Student: The target is pyruvate kinase from Bacillota: MIKGIIDRFECDLAVIEVDGHTVEYPKYLLPAEAEAGDVVIINGNQFTLDKEETKKRKQEIDELMNDLFED

The starting nanobody, numbered sequentially, is: EVQLVESGGGLVQPGGSLRLSCAASGGTLSIYPVGWFRQAPGKEREFVAAIVSAYGRIAYADSVKGRFTISADNSKNTAYLQMNSLKPEDTAVYYCAKYNPDTGWDWGQGTLVTVSS

Folding the sequences together gives this model.
């Protein structure tokens, strides 16, 4: 079971970050509603969106952006 | 590791405009904060602007709000900073930076912007 974050789509490929590295997967393997920034769980050929982890990640990113002003 | 290629600096008169570019060679630009910090001579490096384009999040320092606009083109893995109504106080070396959760910020080489009459 592999966890990744969708960075972007290029033509028929999805560029996904896995363990700090980019990996390209065929776009058709992802759910139709998948968007950049979504956390995806990869189990063989089964790609599912993790909405709870995506929400958690958005919150963590919000905190990072807010902290930029405190230096 | 991502390599950041910066361009767009130069000399401009007060009230003028410049556009900075920061292109990433590989990596994931849209899902982490990417933006600019600047450092004037004798001062500490300060935040200017950042974007997380995957989530539509943008932040600006108060000193540049209304004058600078940050954007991104994910198809080119590139971020842009449009700088308008430039003031002598904006003179600095501008560093593109991308957040890296493992090592902190990855930095570009810096681009000099000089605003002088």
């Amino acid at each position: 079971m592999i966890k990744g974050i969708i960075d972007r789509f290029e033509c028929d490929l999805a560029v996904i970050e896995v363990d700090g590295h980019t990996v390209e997967y065929p776009k058709y393997l992802l759910p139709a509603e998948a968007e950049a920034g979504d956390v995806v769980i990869i189990n063989g050929n089964q790609f599912t969106l993790d909405k709870e982890e995506t929400k958690k990640r958005k919150q963590e990113i919000d905190e990072l952006m807010n902290d930029l002003f405190e230096d | 590791e991502v390599q950041l290629v910066e361009s767009g600096g130069g000399l401009v008169q007060p009230g003028g405009s410049l556009r900075l570019s920061c292109a990433a060679s590989g990596g994931t630009l849209s899902i982490y904060p990417v933006g600019w910090f600047r450092q004037a001579p004798g001062k500490e490096r300060e935040f200017v602007a950042a974007i997380v384009s995957a989530y539509g999040r943008i932040a600006y320092a108060d000193s540049v709000k209304g004058r600078f606009t940050i954007s991104a083109d994910n198809s080119k893995n590139t971020a842009y900073l449009q700088m308008n109504s430039l003031k002598p106080e904006d003179t600095a070396v501008y560093y593109c930076a991308k957040y890296n959760p493992d090592t902190g910020w990855d930095w570009g080489q810096g681009t000099l912007v000089t605003v002088s009459s």

All structures and outcomes here are computed predictions, not measurements.

Should the first round's binder mutations, I51N/Y99H, weaken binding relative to the start?

Tutor: No, predicted binding improves, making this the current lead. In CDR3, histidine 99 rests against target L64 as tyrosine did, while position 51 in CDR2 still only grazes target M65. Binder P33 shifts from target M65 to I61, and binder V52 loses both. These contacts don't explain the gain.

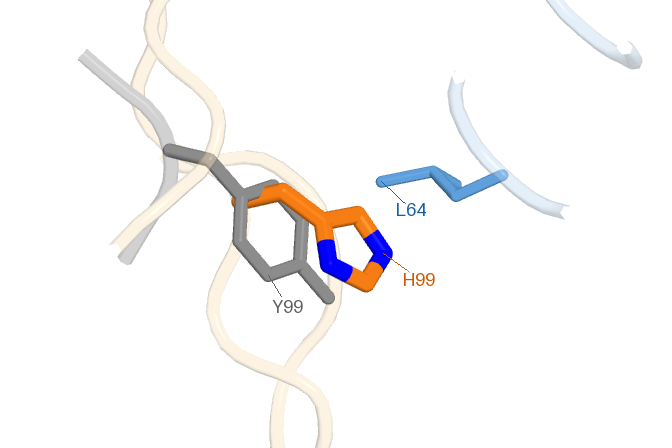
Y99H beside target L64, with the old side chain gray, the new one orange and target residues blue. Each close-up shows one of several predicted models, with close polar atoms joined by dashes; a bond that most other predictions lack is treated as absent in the text.

Student: How would you characterise T28R/I31N?

Tutor: Binding is predicted to improve, and both CDR1 mutations are kept. Arginine turns threonine's hydrogen bond with target D7 into a salt bridge, despite the positive target R8 nearby. Asparagine keeps isoleucine's contacts with target I5 and R57, adding hydrogen bonds to target E17 and the I6 backbone. Polar donors seem to suit this acidic patch.

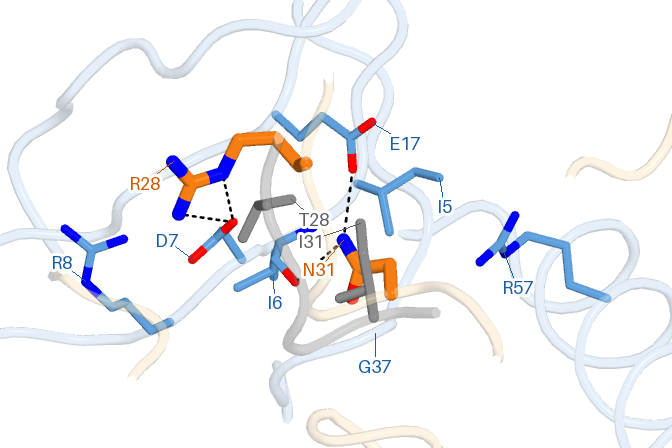
T28R/I31N with target I5, I6, D7, R8 and E17.

Student: Is Y32L/A59I expected to increase affinity?

Tutor: No, a large decrease is expected. In the current lead, binder Y32 hydrogen-bonds to target E17, and binder A59 lies against target F69. The variant has no reliable modelled placement, so its contacts are unknown, though leucine's side chain cannot supply that bond.

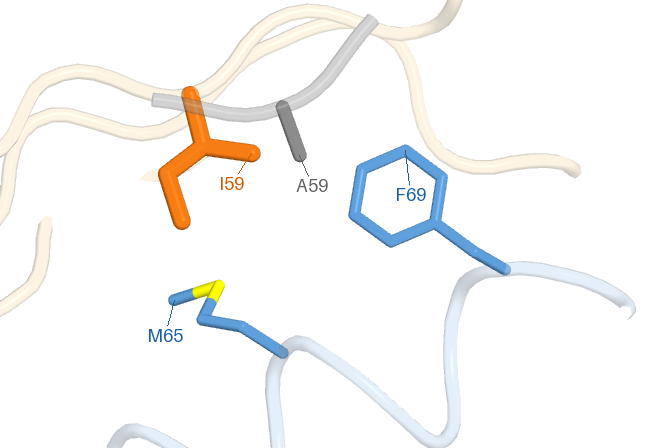
A59I with target M65 and F69.

Student: Should G26F/Y55E bind worse than the current lead?

Tutor: Yes, far worse in the prediction, again without a trustworthy pose. Beforehand, binder G26 only brushes target G20, while Y55 in CDR2 nestles against target G37, K58 and I61 and bonds to the G37 backbone. Losing that ring may matter, but so may crowding at 26.

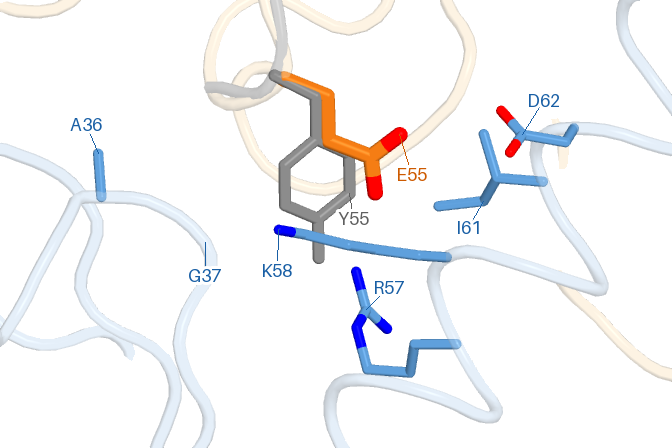
Y55E laid onto the earlier design's pose, with target G37, R57, K58 and I61.

Student: What is the outcome of V52I/W105I?

Tutor: Greatly impaired predicted binding. Isoleucine 52 touches target I61 and M65 just as valine does, but shrinking tryptophan 105 in CDR3 loses its contact with target L64. Binder N31 also loses its bond to target E17. Either loss could contribute.

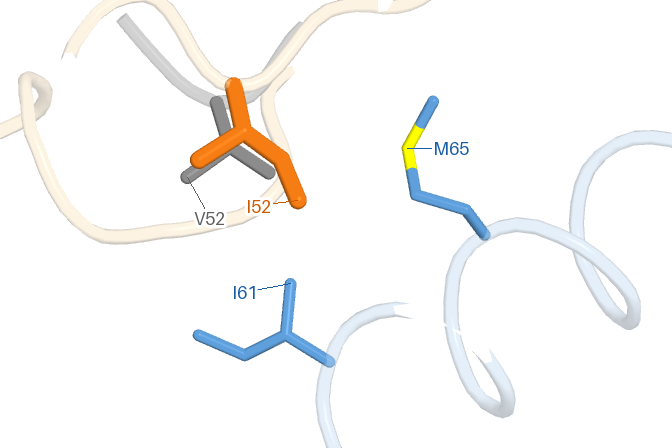
V52I with target I61 and M65.

Student: Is P33L/A59W expected to raise affinity?

Tutor: Yes, an increase is expected, and this becomes the current lead. In CDR1, leucine 33 meets target L64 and M65, where proline met I61 and L64. In CDR2, tryptophan 59 spans target M65 and F69, where alanine reached only F69. Framework F47 also gains target M65. Larger nonpolar side chains plausibly cover this greasy helical face better, although a few contacts elsewhere disappear.

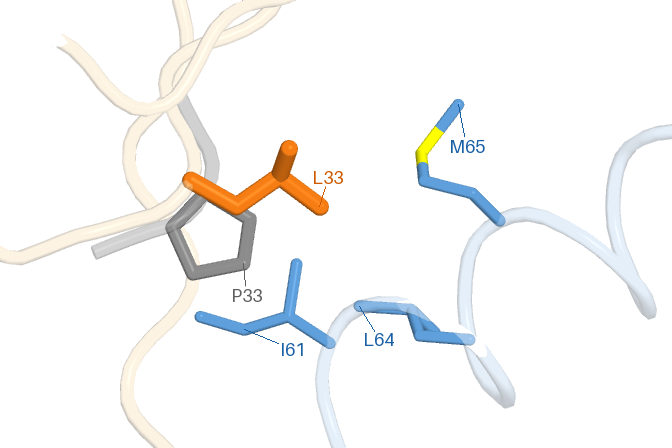
P33L with target I61, L64 and M65.

Student: Should R28M/S30G weaken binding?

Tutor: Yes, predicted binding is weaker. Methionine 28 preserves arginine's packing against target E17 and T22 but not its salt bridge to D7. Glycine 30 gives up serine's hydrogen bond to the same aspartate. Stripping two partners from that carboxylate is the likely cost.

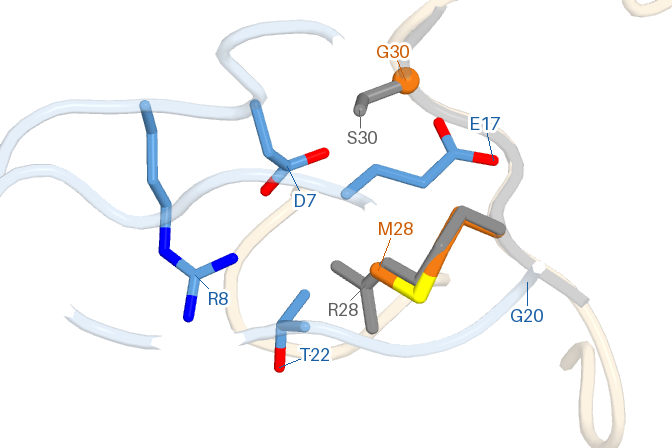
R28M/S30G with target D7, R8, E17 and T22.

Student: Characterise the effect of N31I/W59A.

Tutor: Modelled binding is impaired. Both positions revert to their starting residues: isoleucine 31 touches target E17 without hydrogen-bonding to it, and alanine 59 keeps target F69 but loses M65. Binder F47 and A50 lose that methionine too, so both the polar and nonpolar patches may suffer.

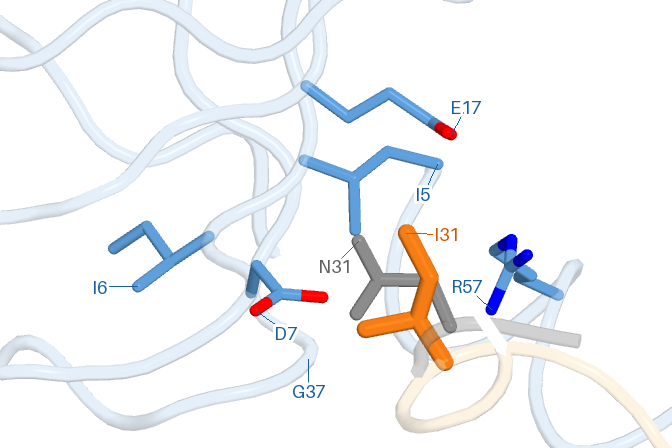
N31I with target I5, E17 and R57.

Student: Would you expect higher affinity from R28Q/R57Y?

Tutor: No, a decrease is expected. Glutamine 28 stays against target E17 and T22 but forfeits the D7 salt bridge. The binder's R57, in CDR2, pairs with target D62 and bonds to the K58 backbone; tyrosine instead leans on target I61. Neutral replacements appear to serve these acidic sites less well.

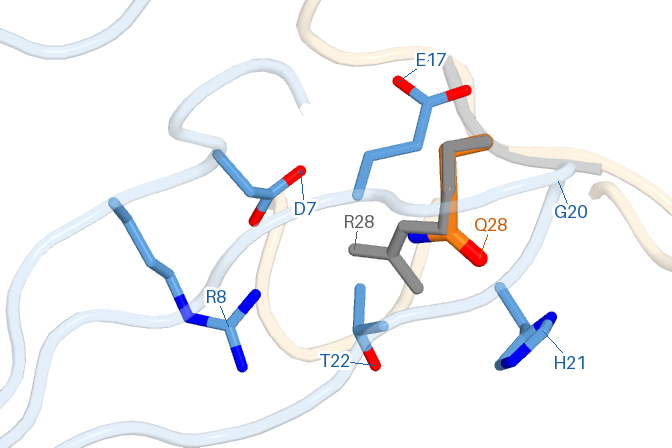
R28Q with target D7, R8, E17 and T22.

Student: Should R28T/W59A bind less well than the current lead?

Tutor: Yes, it is predicted to bind far less well. Threonine 28 hydrogen-bonds to target E17 but loses the D7 salt bridge, while binder positions 47, 50 and 59 again let go of target M65. The drop exceeds that for N31I/W59A, suggesting that, alongside alanine 59, reverting 28 costs more than reverting 31.

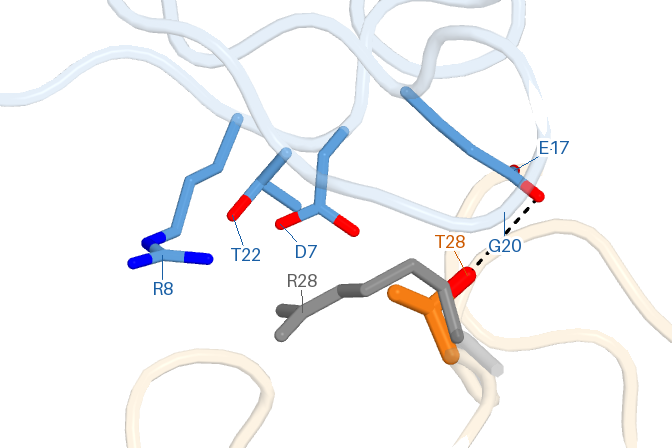
R28T with target D7, R8, E17 and T22.

Student: How does N31L/Y55N fare?

Tutor: Predicted binding falls sharply. Leucine 31 puts a nonpolar side chain against target D7 and E17, dropping asparagine's bond to E17. Asparagine 55 makes no lasting contact where tyrosine reached target G37, R57, K58 and I61, perhaps because it is too short. Binder A54 also loses target A36.

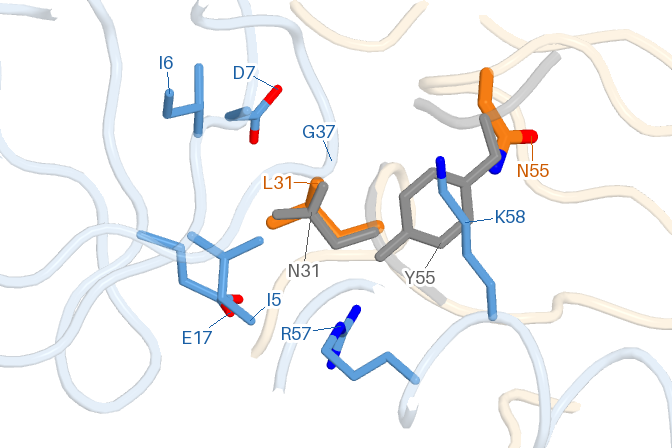
N31L/Y55N with target D7, E17, G37, R57 and K58.

Student: Is Y55D/R57W expected to strengthen binding?

Tutor: No, a large loss is expected. Aspartate 55 gains a salt bridge to target K58 but surrenders tyrosine's packing and hydrogen bonds. Tryptophan 57 lies across target K58, I61 and D62 without arginine's charge pairing to D62. Binder N31 trades its bond to target E17 for backbone bonds. The new contacts apparently cannot compensate.

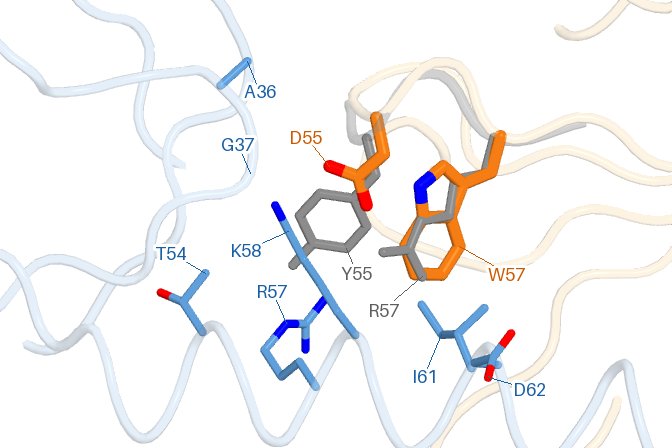
Y55D/R57W with target G37, K58, I61 and D62.

Student: Should S30P/Y55I bind worse?

Tutor: No, predicted binding is about the same, and the current lead stays. Proline 30 touches target D7 without serine's hydrogen bond, and isoleucine 55 retains only target K58. Binder W59 gains target I61, and binder N31 switches a bond from target E17 to the I6 backbone. The contacts don't clearly explain why the losses are tolerated.

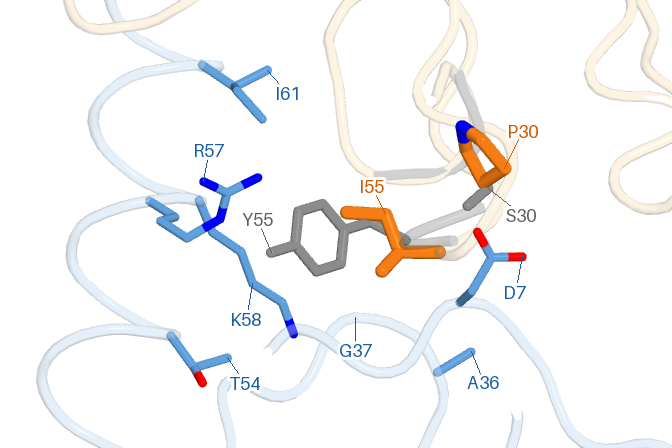
S30P/Y55I with target D7, G37, K58 and I61.

Student: Describe the outcome of G27H/R28K.

Tutor: Computed binding is much poorer. Lysine 28 reproduces arginine's contacts, including the salt bridge to target D7, and histidine 27, like glycine, only skims target G20. Binder F47 loses target L68 while binder W59 gains target I61. Such modest changes leave the large drop unexplained.

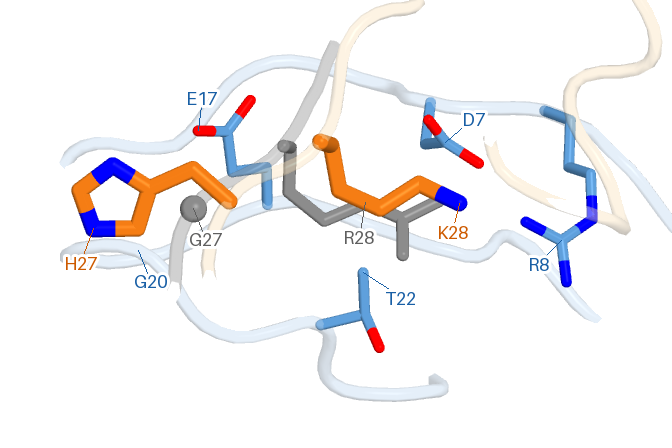
G27H/R28K with target D7, E17, G20 and T22.

Student: Is an affinity gain expected from S30E/A54P?

Tutor: No, a steep decline is expected. Glutamate 30 replaces serine's hydrogen bond to target D7 with a negative charge beside it, which is probably repulsive. Proline 54 adds target G37 to alanine's contact with A36, while binder N31 exchanges its bond to target E17 for backbone bonds.

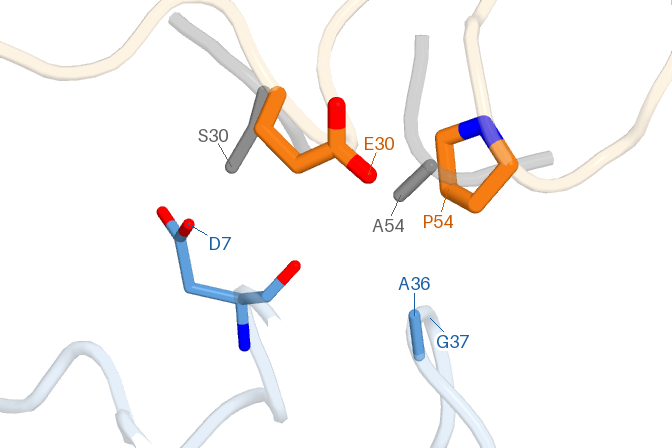
S30E/A54P with target D7, A36 and G37.

Student: Should Y32L/W105E bind more weakly than the current lead?

Tutor: Yes, much more weakly, by prediction. Leucine 32 loses tyrosine's hydrogen bond and packing with target E17. Glutamate 105 finds no stable partner, though tryptophan there now hardly reaches target L64. Both rounds containing Y32L fare badly, which points to the tyrosine without isolating it.

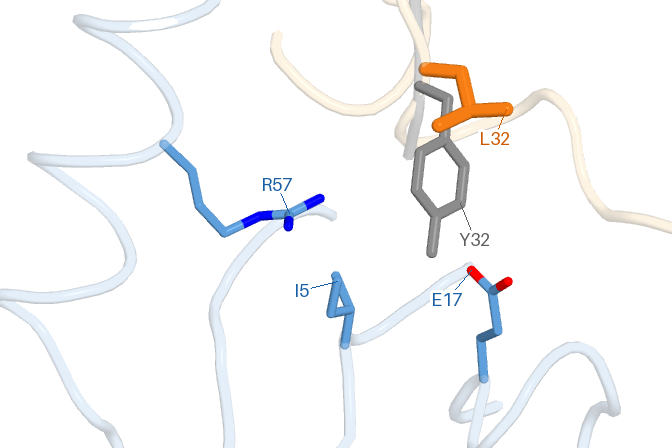
Y32L with target I5, E17 and R57.

Student: What happens to binding with S30K/L33M?

Tutor: It is predicted to be strongly impaired. Lysine 30 bonds to the backbone of target D7 instead of its side chain, forming no salt bridge. Methionine 33 keeps target L64 and M65 and adds I61. Binder N31, A50 and A54 lose their links to target E17, M65 and A36 respectively, so the longer side chains may unsettle their neighbours.

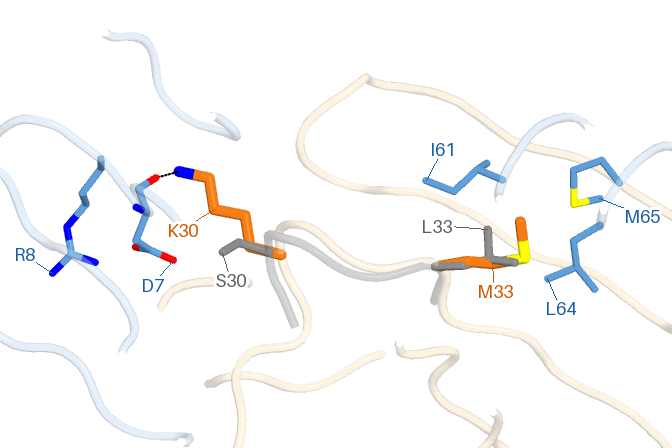
S30K/L33M with target D7, I61, L64 and M65.

Student: Is R28T/N31I expected to improve affinity?

Tutor: No, a large decrease is expected. This undoes the second round, removing arginine's salt bridge to target D7 and asparagine's bond to target E17. Threonine 28 makes its own bond to that glutamate, seemingly an inadequate substitute.

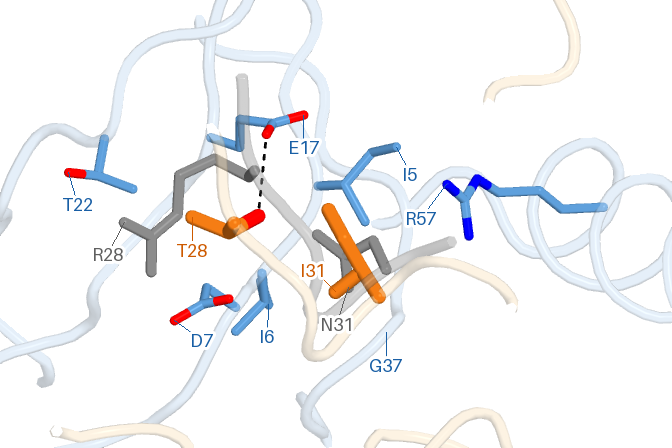
R28T/N31I with target I5, D7, E17 and R57.

Student: Should L33M/Y55F reduce binding?

Tutor: Yes, modelled binding is weaker. Methionine 33 touches target L64 and M65 as leucine does. Phenylalanine 55 keeps the ring's packing but, lacking a hydroxyl, loses the bonds to target R57 and the G37 backbone. That may be the cost, although binder A50 also loses target M65.

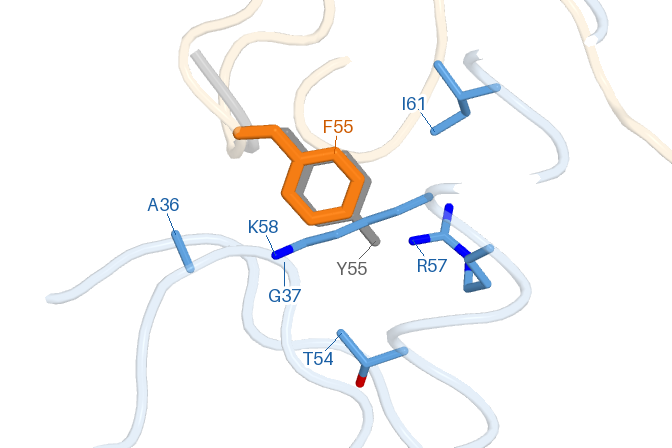
Y55F with target G37, R57, K58 and I61.

Student: Which design comes out best overall?

Tutor: The sixth round's design, carrying T28R/I31N/P33L/I51N/A59W/Y99H, is predicted to bind far better than the start, with a confidently modelled interface. Its sequence is: EVQLVESGGGLVQPGGSLRLSCAASGGRLSNYLVGWFRQAPGKEREFVAANVSAYGRIWYADSVKGRFTISADNSKNTAYLQMNSLKPEDTAVYYCAKHNPDTGWDWGQGTLVTVSS

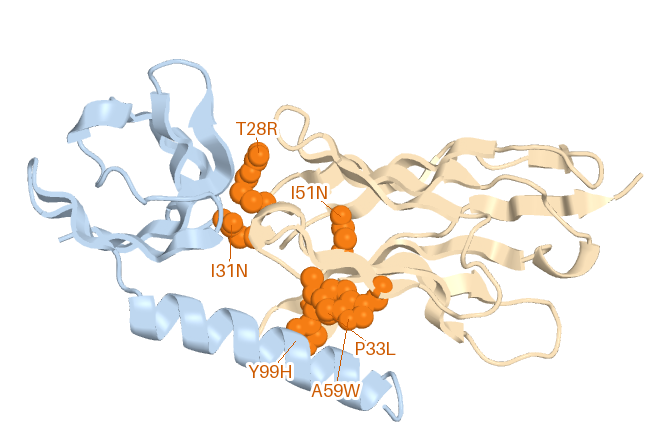
The whole final complex, with the target pale blue, the binder pale orange and side chains that differ from the start as orange spheres.

Student: What does this target want from a binder?

Tutor: Against the acidic strand residues, target D7 and E17, the predictions favor a polar CDR1: arginine at 28 for a salt bridge, with serine 30, asparagine 31 and tyrosine 32 donating hydrogen bonds. Over target I61, L64, M65, L68 and F69, they favor nonpolar cover from binder L33, F47, V52 and W59. They also favor binder R57 opposite target D62, and binder Y55 for both packing and hydrogen bonding, though isoleucine at 55 is tolerated alongside proline 30.

Because the mutations come in pairs, individual preferences remain inferences. The predictions argue against neutralising 28 or 57, putting long charged side chains at 30, making 31 or 32 aliphatic, placing acidic or small polar residues at 55, and shrinking 59 to alanine.